# Designing an antibody Fv against a MarR family regulator

The target is a MarR family DNA-binding transcriptional regulator from Rhodanobacteraceae.

Target sequence: MKHLSPTEASRIMFALLQKVRTSTGGGGQLSLAATATLFAAMKNPGELQFDLVKEVGGVTAAAISRQIDVLDGNTKTKAGESIPRLLQRNRANTSRVNNQIDLTPEGEAFAKEFAEYMNTLLERATR

Starting Fv, numbered sequentially along each chain: VH: EVQLVESGGGLIQPGGSLRLSCAASGFTLSEFYMSWVRQAPGKGLEWVSVIENSGSTYYADSVKGRFTISRDNSKNTLYLQMSSLRAEDTAVYYCARVLLIRLDYWGQGTMVTVSS VL: DIQMTQSPFTLSASVGDRVTITCRASQSINGALNWYQQKPGKAPKLLIYAATSLQSGVPSRFSGSESGTDFTLTISSLQPEDFATYYCQQMKNKPWTFGQGTKVEIK

All structures and binding effects described here are predicted by computation rather than measured.

## CDR-H3 and the neighbouring heavy loops

Step 1 combines heavy L100K with light Y49N. Heavy Leu100 rests against target Pro84, Glu106, Ala109 and Phe110, and its backbone hydrogen-bonds to Glu106. Light Tyr49, in the framework, grazes target Lys19 and Glu113. The variant comes out far behind in the prediction, with no reliable binding pose. Placing a charge in a largely nonpolar pocket is a plausible cause, though either mutation could contribute.

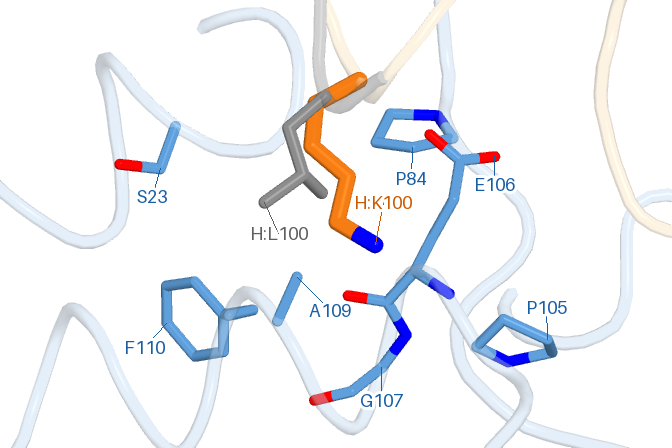
Heavy L100K overlaid on the starting pose near target Pro84, Glu106 and Phe110, with the old side chain gray, the new one orange and target residues blue. Dashes in these pictures mark polar contacts in a single prediction; the text counts only contacts that most of the models share.

Step 2 alters CDR-H1 with heavy E31F/F32Y/Y33D. Heavy Glu31 touches target Pro105, heavy Phe32 touches Pro105 and Glu106, and heavy Tyr33 hydrogen-bonds to the backbone of target Ile83. Predicted affinity is much lower, and the pose is too uncertain to interpret. Heavy Asp33 might be repelled by target Glu106.

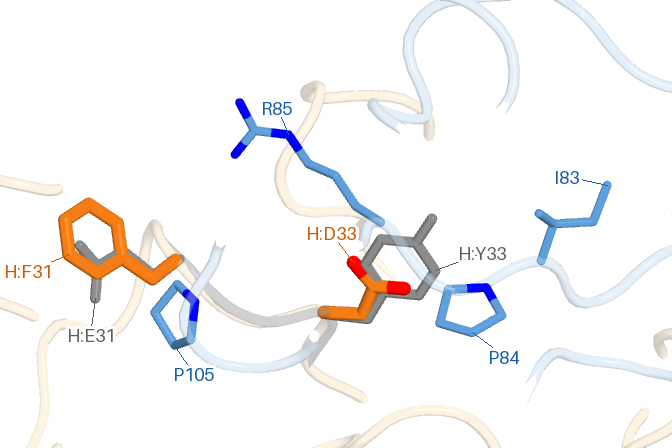
Heavy Y33D and E31F overlaid on the starting pose near target Ile83, Pro84 and Pro105.

Step 3 is heavy N53W in CDR-H2, where asparagine lies against target Arg85. The modelled interaction gets stronger, and this becomes the working design. Tryptophan keeps the contact, and its broad aromatic face probably suits arginine's flat, charged tip.

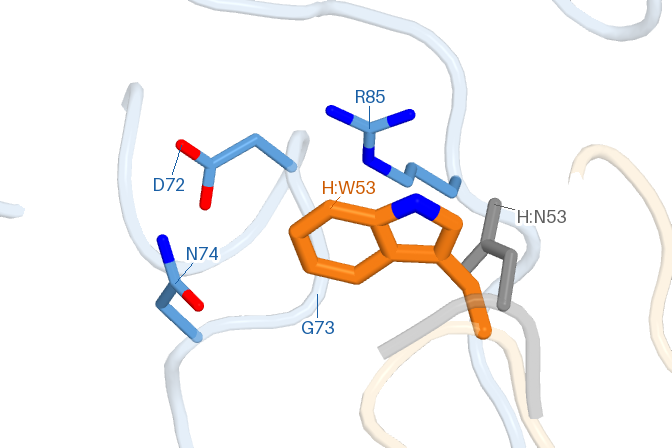
Heavy N53W beside target Gly73 and Arg85.

Step 4 joins heavy Y33R/I101A with light K94T. Heavy Tyr33 contacts target Ile83 and Pro84, heavy Ile101 meets target Gly25 and Pro84, and light Lys94 hydrogen-bonds to target Gly80 and Ser82. The combination is predicted to boost binding, so all three mutations carry forward.

Heavy Arg33 still touches target Pro84, while hydrogen-bonding to Ser82 and forming a salt bridge with Glu106. Heavy Ala101 only brushes target Thr22 and Ser23, and light Thr94 keeps the backbone bond to target Gly80. The salt bridge is an attractive explanation, but this step cannot apportion the gain.

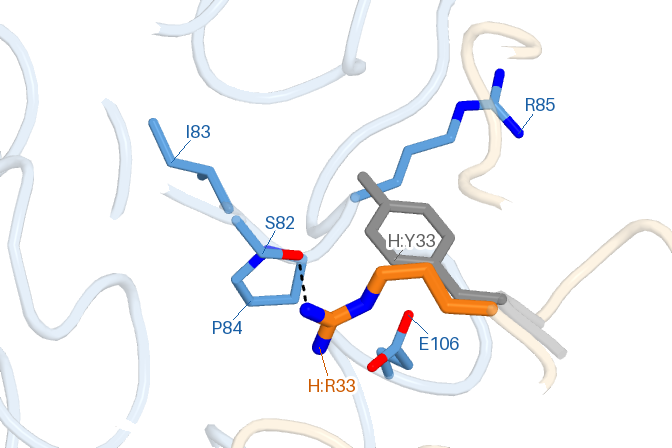
Heavy Y33R with target Ser82, Pro84 and Glu106.

## The light loops and the helix contacts

Step 5 makes light N93S in CDR-L3, where asparagine skims target Gly26, Gly27, Gly80 and Glu81. Predicted affinity is about the same, and the mutation is not kept. Serine just reaches target Gly80, so apparently there was little to lose.

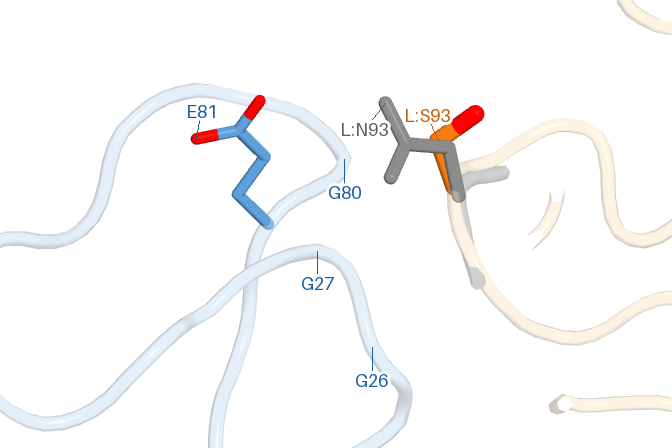
Light N93S near target Gly26, Gly27, Gly80 and Glu81.

Step 6 pairs heavy E31F/L100Y with light G31N. Heavy Glu31 touches target Pro105, heavy Leu100 sits among target Pro84, Glu106 and Phe110, and light Gly31 in CDR-L1 grazes target Thr22. The modelled interaction gets far weaker, leaving no dependable pose. Every replacement is larger, so crowding is possible, but its location is unknown.

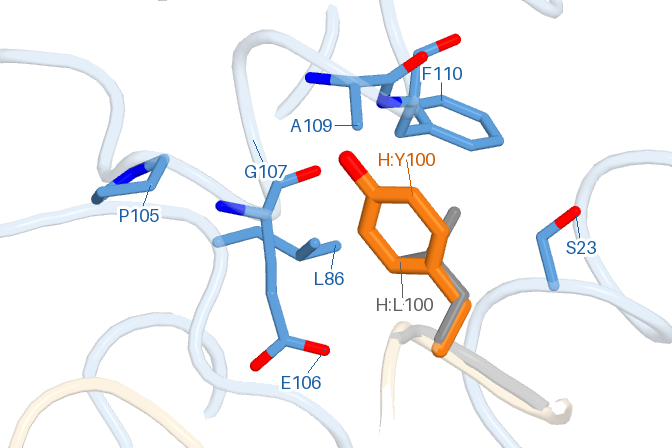
Heavy L100Y overlaid on the working design's pose near target Glu106, Ala109 and Phe110.

Step 7 brings together heavy Y58N in CDR-H2 and light N30V in CDR-L1. Heavy Tyr58 hydrogen-bonds to target Thr77 and lies against Ala79 and Gly80. Light Asn30 touches and hydrogen-bonds to target Arg21, while its backbone bonds to Thr22. The pair comes out ahead in the prediction and enters the working design.

Heavy Asn58 has only a faint contact with target Gly80. Light Val30 loses the hydrogen bond to target Arg21 but keeps the other contacts. Elsewhere, heavy Leu100 gains contact with target Ala109, and light Asn93 bonds to the target Gly80 backbone. Better seating may outweigh the lost bonds, though neither mutation is tested alone.

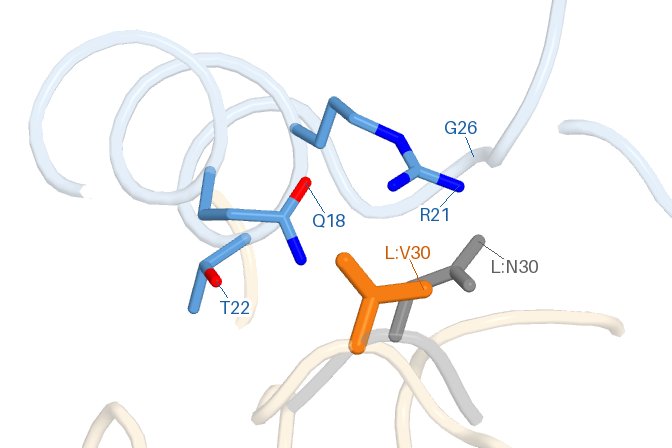
Light N30V beside target Arg21 and Thr22.

Step 8 revisits light N93S, now that the asparagine bonds to the backbone of target Gly80. Predicted binding is essentially unchanged, and asparagine stays. Serine loses the bond, while light Lys92 gains contact with target Gly27. Either the bond is worth little or the new contact offsets it.

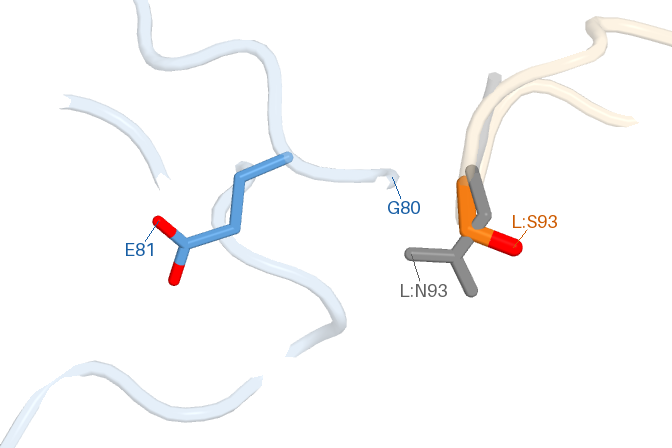
Light N93S next to target Gly80 and Glu81.

## Around the target's Ser82 and Glu106

Step 9 is heavy E52K/L99Y. Heavy Glu52 in CDR-H2 hydrogen-bonds to target Ser82, and heavy Leu99 in CDR-H3 leans on target Glu106. Predicted affinity is lower. The lysine bonds to the target Glu81 backbone instead, and the tyrosine shifts to Ala109. Heavy Arg33 also loses a bond to target Ser82 and its contact with Ile83 and Pro84. A second positive charge nearby may disturb that arginine.

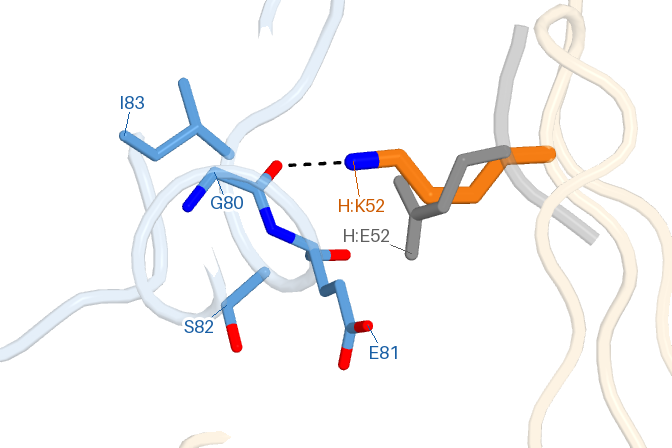
Heavy E52K near target Glu81 and Ser82.

Step 10 tries heavy R33Y/W53L. Heavy Arg33 bonds to both the backbone and side chain of target Ser82, touches Ile83 and Pro84, and pairs with Glu106. Heavy Trp53 covers target Gly73 and Arg85. This is predicted to diminish binding sharply. Tyrosine offers a bond to the target Ile83 backbone but no salt bridge, and leucine reaches only Arg85. Losing both charge pairing and aromatic surface probably explains the drop.

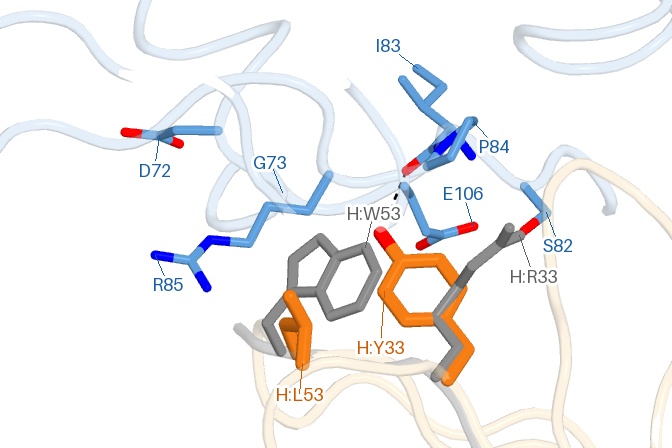
Heavy R33Y and W53L with target Gly73, Ser82, Arg85 and Glu106.

Step 11 combines heavy L100T with light V30Y. Heavy Leu100 occupies its pocket by target Pro84, Ala109 and Phe110, and light Val30 contacts target Arg21 and Thr22. The variant comes out behind in the prediction. Threonine retains the backbone bond to target Glu106 but leaves the nonpolar residues for Ser23. Tyrosine adds a hydrogen bond to target Arg21 and touches Gly28, which seemingly cannot offset an underfilled pocket.

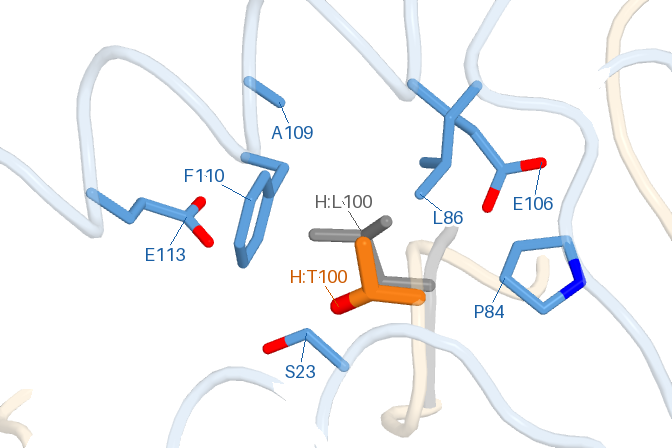
Heavy L100T among target Ser23, Pro84, Glu106 and Phe110.

Step 12 makes heavy R33Y alone, replacing the arginine that links target Ser82 and Glu106. The modelled interaction gets weaker. Tyrosine touches target Ile83 and Pro84 and bonds to the Ile83 backbone, but the Ser82 bonds and salt bridge disappear. Light Asn93 and Thr94 also lose their bonds to target Gly80. This isolates arginine's advantage, probably its charge and reach, and suggests that heavy W53L added to the larger loss in step 10.

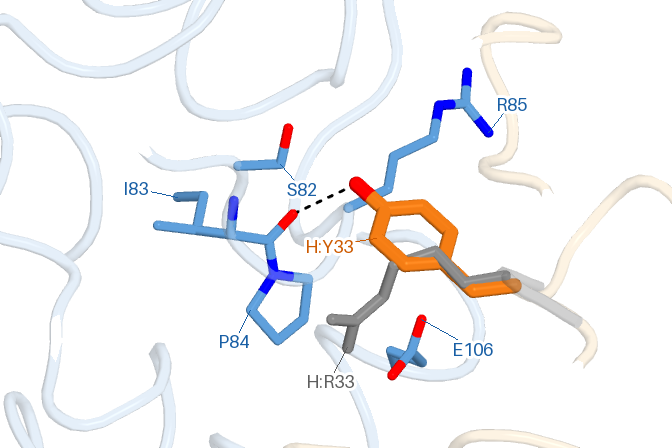
Heavy R33Y beside target Ser82, Ile83, Pro84 and Glu106.

## CDR-H3 and the adjoining light chain

Step 13 pairs heavy L100F with light G31R. The leucine nestles against target Pro84, Glu106, Ala109 and Phe110, while the glycine barely meets target Thr22. Predicted affinity is far lower. Phenylalanine keeps leucine's contacts and adds target Ser23 and Leu86, and the new arginine touches target Gln18. However, light Val30 loses its bond to target Thr22, light Tyr49 leaves target Glu113, and heavy Arg102 approaches the like-charged target Lys19. The extra bulk may push the interface out of alignment.

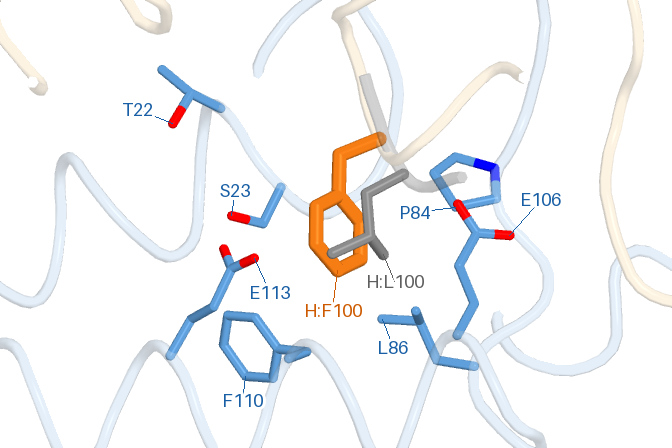
Heavy L100F among target Ser23, Pro84, Leu86 and Phe110.

Step 14 is heavy R33T/L99T/R102D. Heavy Arg33 and Leu99 both contact target Glu106, and heavy Arg102 in CDR-H3 forms a salt bridge with target Glu113. The variant falls far behind in the prediction and has no credible pose. Removing both salt bridges and placing an aspartate near a glutamate probably spoils the charge match.

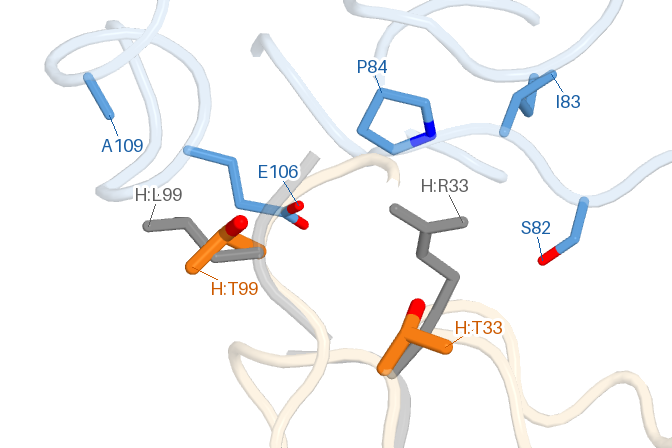
Heavy R33T and L99T overlaid on the working design's pose near target Ser82, Pro84 and Glu106.

Step 15 joins heavy L100K with light G31S, replacing the leucine beside target Phe110 and the glycine near target Thr22. The modelled interaction gets much weaker, and the pose is unreliable. Heavy Lys100 is shared with step 1, which makes a buried charge the leading suspect, although serine could also contribute.

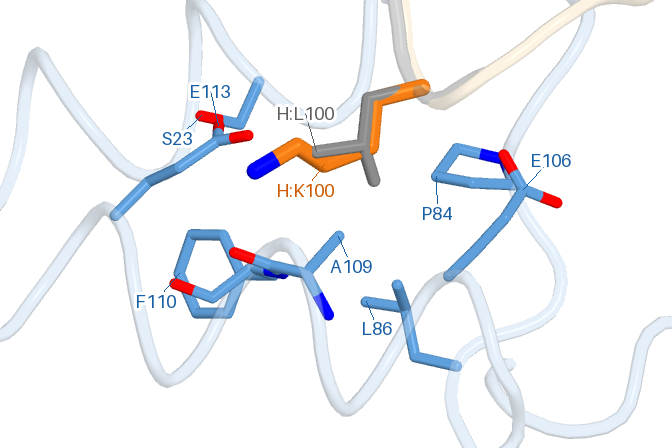
Heavy L100K overlaid on the working design's pose near target Pro84, Ala109 and Phe110.

Step 16 is light Y49F, at a tyrosine resting on target Glu113. Predicted affinity holds about level, and tyrosine is retained. Phenylalanine makes the same contact, so the hydroxyl seems dispensable.

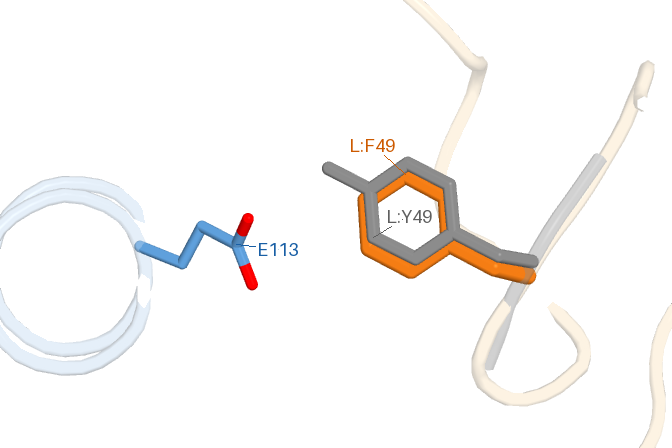
Light Y49F beside target Glu113.

## The whole interface

The best design is the one from step 7, carrying heavy Y33R/N53W/Y58N/I101A and light N30V/K94T. It comes out far ahead of the starting Fv in the prediction, with a confidently modelled interface.

Final Fv: VH: EVQLVESGGGLIQPGGSLRLSCAASGFTLSEFRMSWVRQAPGKGLEWVSVIEWSGSTNYADSVKGRFTISRDNSKNTLYLQMSSLRAEDTAVYYCARVLLARLDYWGQGTMVTVSS VL: DIQMTQSPFTLSASVGDRVTITCRASQSIVGALNWYQQKPGKAPKLLIYAATSLQSGVPSRFSGSESGTDFTLTISSLQPEDFATYYCQQMKNTPWTFGQGTKVEIK

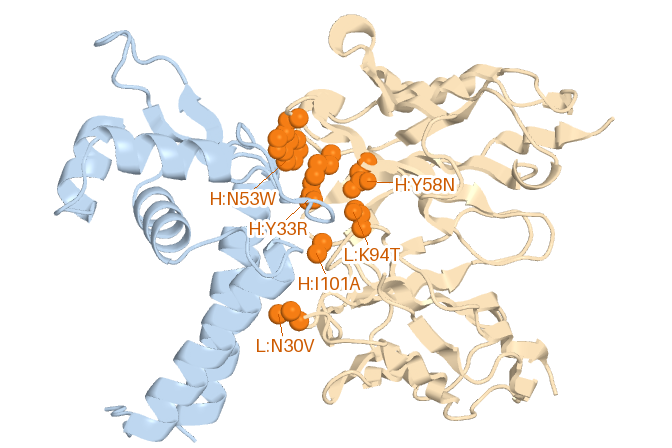
The final complex, with the target pale blue, the binder pale orange and side chains that differ from the start as orange spheres.

The predictions favor arginine at heavy 33, linking the target's Ser82 loop to helical Glu106, and a large aromatic at heavy 53 against target Arg85. These preferences are supported by single mutations.

They also appear to favor a medium-sized aliphatic residue at heavy 100, against target Pro84, Ala109 and Phe110. Every variant with a charged, polar or aromatic replacement falls behind, although each carries other mutations. With the same caution, they favor keeping heavy Glu52 at target Ser82, heavy Leu99 at Glu106 and heavy Arg102 at Glu113.

On the light chain, Val30 and Thr94 supply backbone bonds to target Thr22 and Gly80. Position 93 tolerates serine, and position 49 accepts either tyrosine or phenylalanine. The changes to avoid, as far as these predictions show, are acidic residues facing target Glu106 or Glu113, charge or extra bulk at heavy 100, and possibly anything larger than glycine at light 31.